Shaping a minibinder against a pyridoxamine 5'-phosphate oxidase family protein

A tryptophan lay among the β-strands of the binding site on the target, a pyridoxamine 5'-phosphate oxidase family protein from Ilumatobacter, with a phenylalanine-rich helix nearby. Nothing here was measured: the structures were predicted, and each effect on binding was judged from how the modelled interface was rated.

Target sequence: MTNPATNDAQDITIDDLRDRLSGDRTAMLTTIDERGTLSSRPLTVQTYNDHGDVFFLVGRDDQWVGADGEAANASIVDEGVTWVSIAGRLRLSDDPKLLDELWDDASAEYFPDGKDDAIVAFVQSDRWEYWTAPTAAVQVFEFLKAKFSDEPVDLASSGTIET

Starting binder, 87 residues: MARKSREELLRIANRVFRRAFEAFFDYLDDDPDDDFDPDVTIENGRLVFRFSIAGLRRRSEDDRRDILAQFSAAALAVAELVRRELS

Backbone model:
Amino acid sequence: MTNPATNDAQDITIDDLRDRLSGDRTAMLTTIDERGTLSSRPLTVQTYNDHGDVFFLVGRDDQWVGADGEAANASIVDEGVTWVSIAGRLRLSDDPKLLDELWDDASAEYFPDGKDDAIVAFVQSDRWEYWTAPTAAVQVFEFLKAKFSDEPVDLASSGTIET
Amino acid sequence: MARKSREELLRIANRVFRRAFEAFFDYLDDDPDDDFDPDVTIENGRLVFRFSIAGLRRRSEDDRRDILAQFSAAALAVAELVRRELS
């Protein structure tokens, strides 16, 4: 018996998902530090490129960011309906041209001492995984309530785009 | 009903995240380091999720990718729950 979800992945592109995620978005960026600790924290997405990479500004001295080349993930939910998981490798850049291109008014509030305190971090993407569930926000809430009370829950369907 | 305090919501977030971590761990058929529990803190008004997995860097690239994706999904789900309870 074939899995029909596999054939449907070819109809949804990175461009389609980026269009849904346009505008100011908060992603959960997950990194591995030098000691093997995973951390996940919300950051503002600065931009995406044509390869599906996702870009952030982080503090130059932020220890949680981890090493260049290490596995990383950025996960985003759009209005509780579309969930996108961007898997790849962490890249760190101190290229001043790239920093200037990404810098905006909101960045200046996060980095009051200016661009010297910031560095670019991006997930060089290997794949985008997405879930489109009509009741994603309700399912998340019911999932967590049921887990807190030890009741069963249903999960949403998903799809994958290689990048 | 009275709204939950920030402290009580953080305790709920920790409990749910721990249960999601346990389910995630069972999926990977791996034992976590006994000296490290999953943890959720508030840093600069934002939820930060942490834990360690022994031998993570020795796992294949595909395994690390899957582990991070599942961890990210659990963290995002908890963050969404807390956001909705506070609004």

The binder paired its second strand with target residues L38 to S40 and laid its second helix across the sheet. It was the first reference, the best design so far, on which swaps were made and against which they were judged. Below, swapped residues always belong to the binder, and the residues they touch belong to the target.

Design 1 carried R19→E/A73→E/A77→F. R19, in the first helix, had no steady contact; in the second, A73 grazed target W83, and A77 grazed V140 and L144. The swaps were predicted to be tolerated, and the reference stayed. F77 packed against W83, V140, F143 and L144. E73 bonded to S85 and K147 but approached the like-charged E129, so gains and costs may have cancelled.

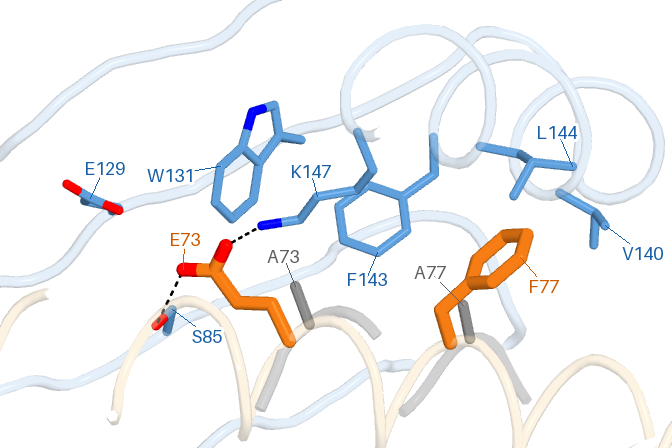
A73→E and A77→F near target S85, E129, V140, L144 and K147, with old side chains gray, new ones orange and target residues blue. The close-ups each come from a single predicted structure, whose polar contacts are dashed; the discussion ignores those that don't recur across predictions.

Design 2 combined F49→N/I53→T/L68→E/F71→M. Strand residue F49 had covered target M28, loop residue I53 touched L38, and helical L68 and F71 both lay on T30 and L38. The predicted effect was strongly negative. No reliable pose emerged, plausibly because polar groups replaced much of the hydrophobic core of the interface.

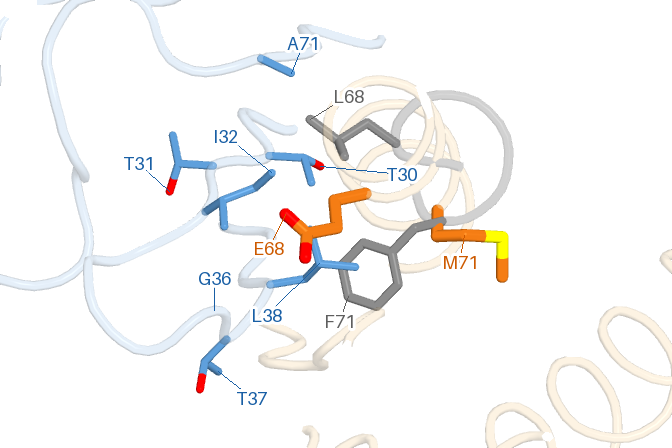
L68→E and F71→M laid onto the reference pose, near target T30, I32 and L38.

Design 3 introduced R15→E/L68→I/E85→L. Of these positions, only L68 had steady contacts, with target T30, I32, L38, A71 and A72. Predicted binding was essentially unchanged. I68 kept all those neighbours and added N73, suggesting that this patch accepted either branched aliphatic side chain.

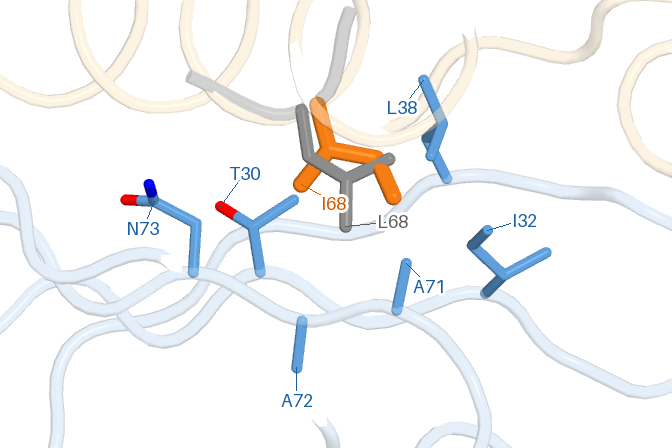
L68→I among target T30, I32, L38, A71, A72 and N73.

Design 4 made the swaps L68→Q/L76→Q/E80→V along the second helix. L68 had filled that same patch, L76 spanned target M28, S75, I76, V77 and W83, and E80 leaned on V77. The set was predicted to impair binding. Both glutamines formed hydrogen bonds, but Q76 lost M28, I76 and W83, and V80 made no lasting contact. The new bonds probably did not repay the cost of burying amides in place of leucines.

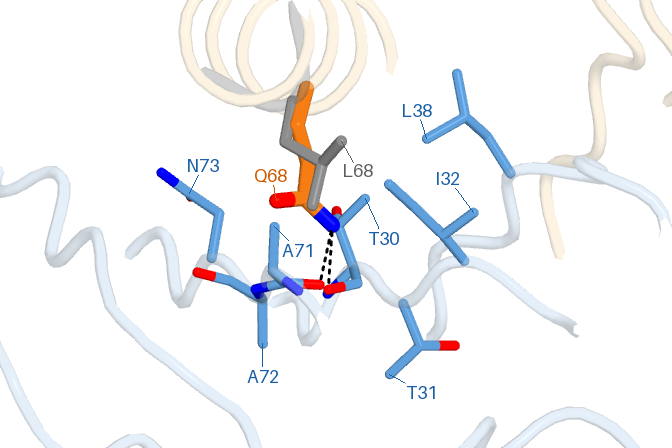
L68→Q beside target T30, L38, A71 and A72.

Design 5 carried R19→E/F71→Q/A77→F. R19 had been free of the target, F71 had rested on T30 and L38 through S40, and A77 scarcely reached the target helix. This combination was predicted to boost binding and became the reference. Q71 still packed on T30 and L38 while hydrogen-bonding to S40 and the L38 backbone, and F77 met V140, F141 and L144. Since design 1 shared the other two swaps, either Q71 suited this partly polar spot or E73 had masked a benefit there.

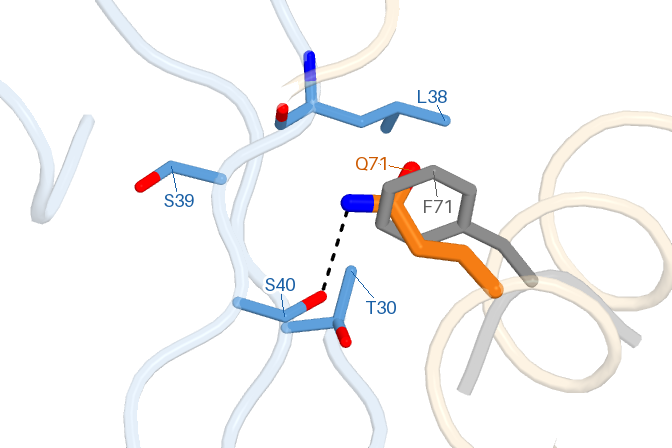
F71→Q beside target T30, L38, S39 and S40.

Design 6 combined Y27→I/L56→K/R65→K/L68→M. Y27, in the first helix, had touched target F148 and S149, and loop residue L56 covered I32 and L38. R65 formed a salt bridge with D126, and L68 occupied its usual patch. Binding was predicted to diminish sharply, and the model could not place the binder with confidence. A charge beside I32 and L38 may have contributed, though no swap was isolated.

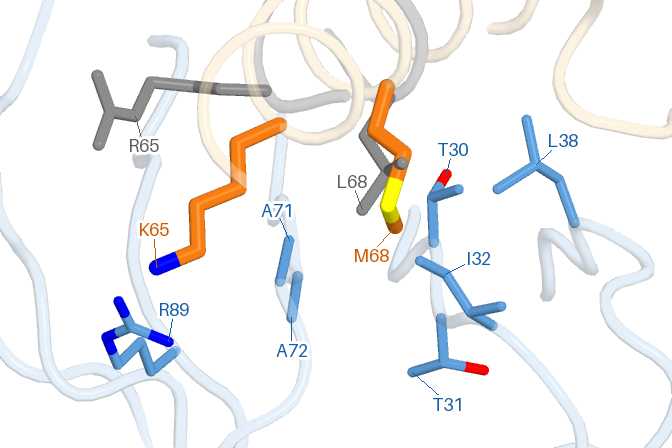
L68→M and R65→K laid onto the reference pose, near target T30, L38, A71 and R89.

Design 7 introduced F51→Q/L56→E/R57→S/L68→Y. Strand residue F51, along with L56 and L68, had packed on target L38, while R57 bound E70 and the D33 backbone. These swaps were predicted to be highly damaging. The binder shifted, E56 and S57 held no steady contacts, and Y68 lost T30. Q51 kept its backbone pairing, so the lost loop contacts and the bulky tyrosine were likelier causes.

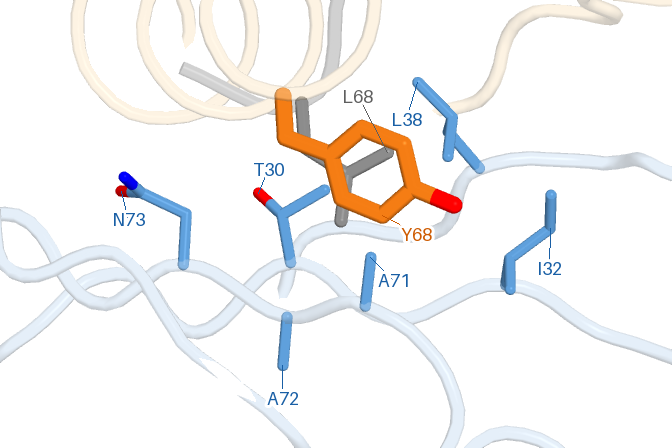
L68→Y near target T30, I32, L38, A71 and A72.

Design 8 carried R46→Y/E80→T/R84→L. Strand residue R46 had lain against target P42; in the second helix, E80 touched V77 and R84 brushed A136. A large negative effect was predicted. The pose moved, none of the new residues engaged the target, and binder R65 lost its bridge to D126. The long original side chains may have steadied this edge of the interface.

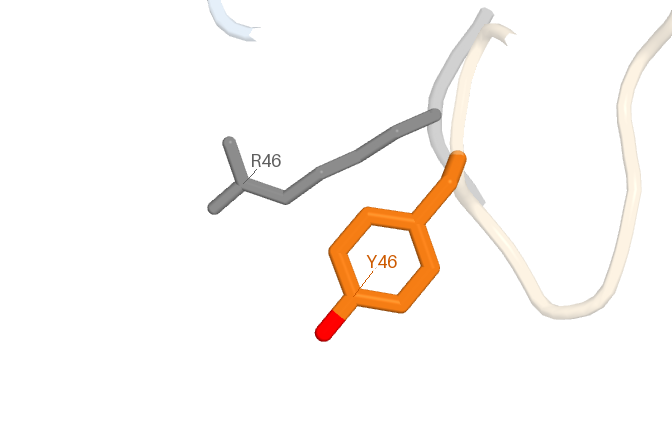
R46→Y, with the old binder laid onto the new pose and no target residue close enough to be drawn.

Design 9 made the swaps L56→D/R65→F/E80→D, at positions that had contacted target I32 and L38, A87 and D126, and V77, respectively. They were predicted to impair binding severely, leaving no trustworthy pose. As in designs 6 and 7, a charge had replaced L56, which hinted that its hydrophobic cover mattered. Phenylalanine also could not replace the R65 salt bridge.

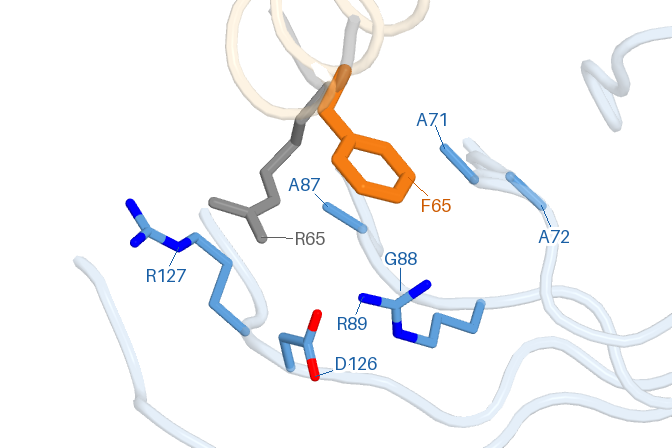
R65→F laid onto the reference pose, near target A87, R89, D126 and R127.

Design 10 combined R15→E/A20→L/L47→Y/R64→Q. R15 and A20, in the first helix, had no steady partners; strand residue L47 grazed target S40 and P42, and helical R64 grazed I32. The set was predicted to be advantageous and became the reference. L20 now packed on F141, whereas E15 stayed free and Y47 and Q64 touched only lightly. Added hydrophobic contact with the target helix was a plausible explanation, although L20 was never tested alone.

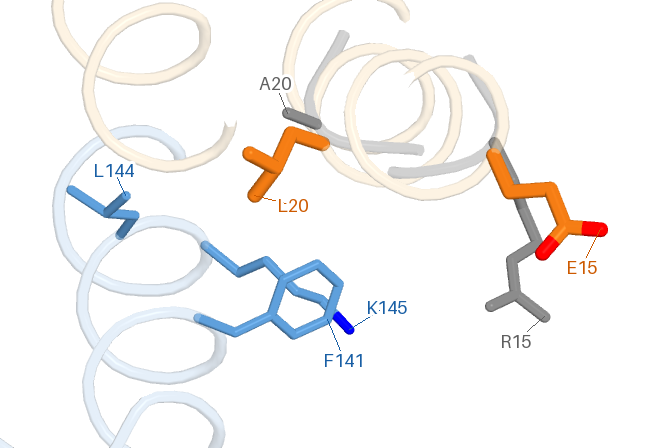
A20→L and R15→E, with target F141, L144 and K145.

Design 11 introduced E43→L/R46→K/R57→F. E43, in the first strand, had formed a salt bridge with target R41. R46 hydrogen-bonded to Y110 and the P42 backbone, and R57 held D33 and E70. The predicted effect was markedly negative. L43 hardly reached R41, K46 merely packed on P42, and F57 lay against I32, G36 and E70. Packing apparently could not substitute for the lost polar bonds.

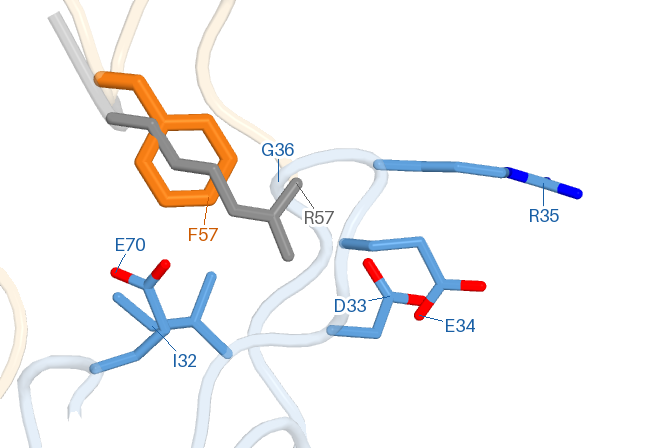
R57→F near target I32, D33, G36 and E70.

Design 12 carried L68→I/A79→Y/E85→L in the second helix. L68 had packed on target T30, L38, A71 and A72, A79 skimmed M28, and E85 had no steady partner. The swaps were predicted to be neutral and were not kept. I68 again preserved the leucine's contacts, and Y79 reached T26, M28 and P42. The contacts did not explain why this extra packing brought no gain.

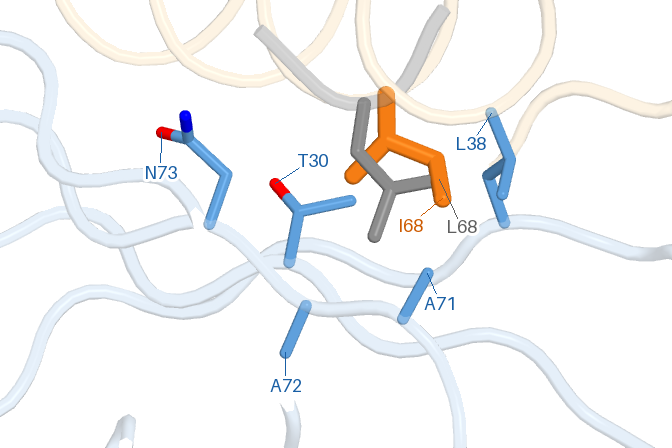
L68→I against target T30, L38, A71, A72 and N73.

Design 13 made the swaps R50→A/R65→D/F77→M/E80→M. Strand residue R50 had touched target T37, R65 bridged to D126, and E80 touched V77. F77 nestled among W83, A137, V140, F141 and L144. Binding was predicted to diminish greatly. D65 found salt bridges with R89 and R127 but sat near the like-charged D126, A50 made only glancing contact, and M80 kept V77. M77 merely brushed W83, so the loss of aromatic packing probably contributed.

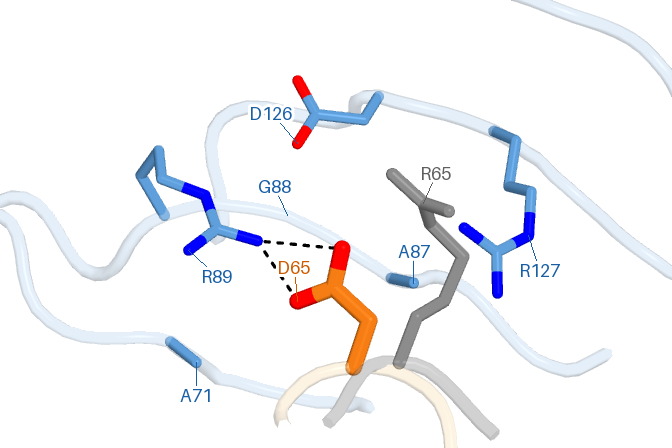
R65→D among target A87, R89, D126 and R127.

Design 14 combined the loop swaps K4→Y/S52→Y/S87→R. S52 had lightly touched target G36 and T37, and the other two had no steady contacts. No appreciable change in binding was predicted, so the reference stood. Y52 packed on G36 while Y4 and R87 remained free, consistent with peripheral positions.

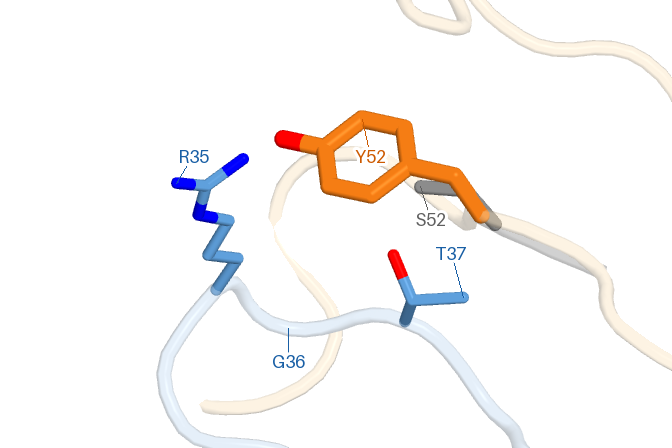
S52→Y beside target R35, G36 and T37.

Design 15 introduced V48→L/F49→N/S52→A/A69→R. On the second strand, V48 had packed on target R41, and F49 on M28 and S40. S52 grazed G36 and T37, and helical A69 grazed N73 and S85. The combination was predicted to be very damaging. L48 and A52 kept similar contacts, and R69 gained a salt bridge with E129. N49 retained the backbone bond to S40 but lost the ring's packing, suggesting that strand pairing alone was insufficient.

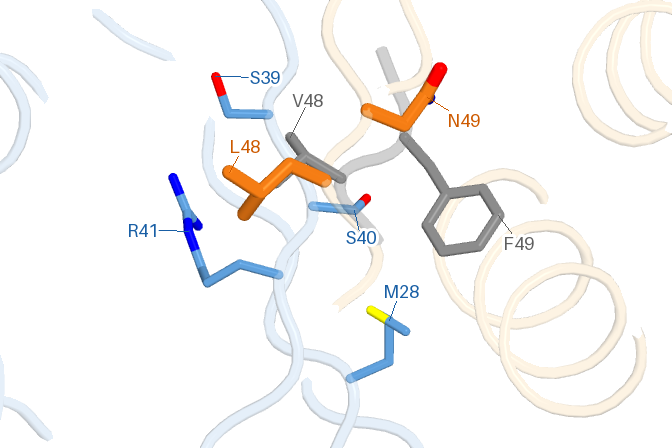
F49→N and V48→L near target M28, S39, S40 and R41.

Design 16 carried F49→V/S52→T/S72→T/L76→R. F49 and L76 had both covered target M28, with L76 also reaching W83. S52 sat at the rim, and helical S72 hydrogen-bonded to T30 and N73. The swaps were predicted to impair binding heavily, and no dependable pose was found. Shrinking F49 while placing a charge in the hydrophobic site of L76 was a likely cause.

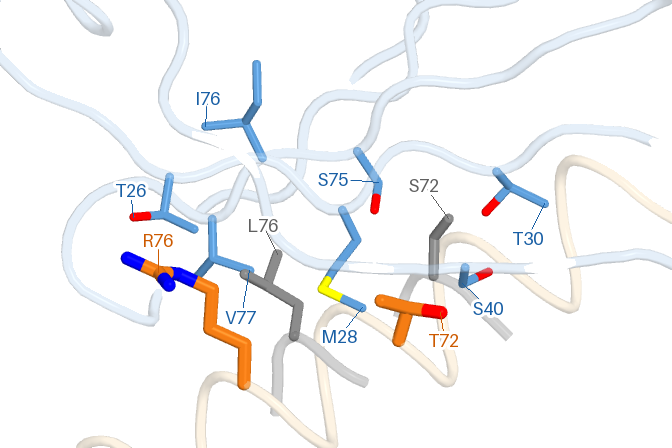
L76→R and S72→T laid onto the reference pose, near target M28, T30, S75 and V77.

Design 10 was the best overall, with a confidently modelled interface and better predicted binding than the start. It held R19→E/F71→Q/A77→F from design 5, plus its own R15→E/A20→L/L47→Y/R64→Q.

Final binder: MARKSREELLRIANEVFRELFEAFFDYLDDDPDDDFDPDVTIENGRYVFRFSIAGLRRRSEDDQRDILAQQSAAALFVAELVRRELS

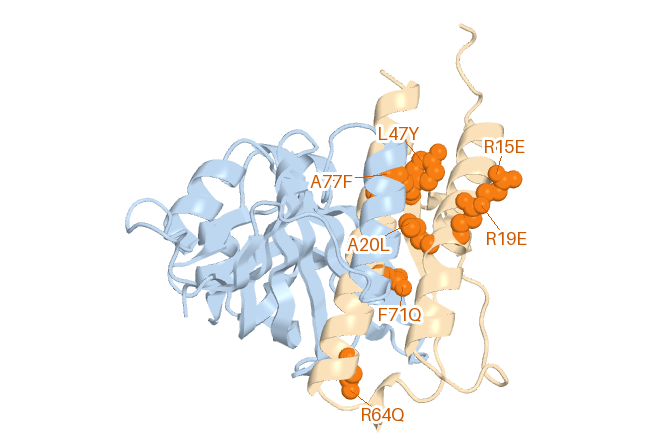
The final complex, with the target pale blue, the binder pale orange and side chains that differ from the start as orange spheres.

Because the swaps came in groups, the lessons for single positions were inferences. The predictions favored a binder strand paired with target L38 and S40, surrounded by hydrophobic side chains: binder F49 and L76 over target M28, L56 over I32 and L38, and leucine or isoleucine at 68 against T30 and L38. They also favored binder F77 and L20 against the target helix around F141.

Polar residues suited the places where they had partners: binder Q71 with target S40, S72 with T30 and N73, E43 with R41, R46 with Y110, R57 with E70, and R65 with D126. The predictions argued against charged or polar replacements at binder positions 49, 56, 68 and 76, against shrinking the rings at 49 and 77, and against giving up the polar bonds at the rim for extra packing.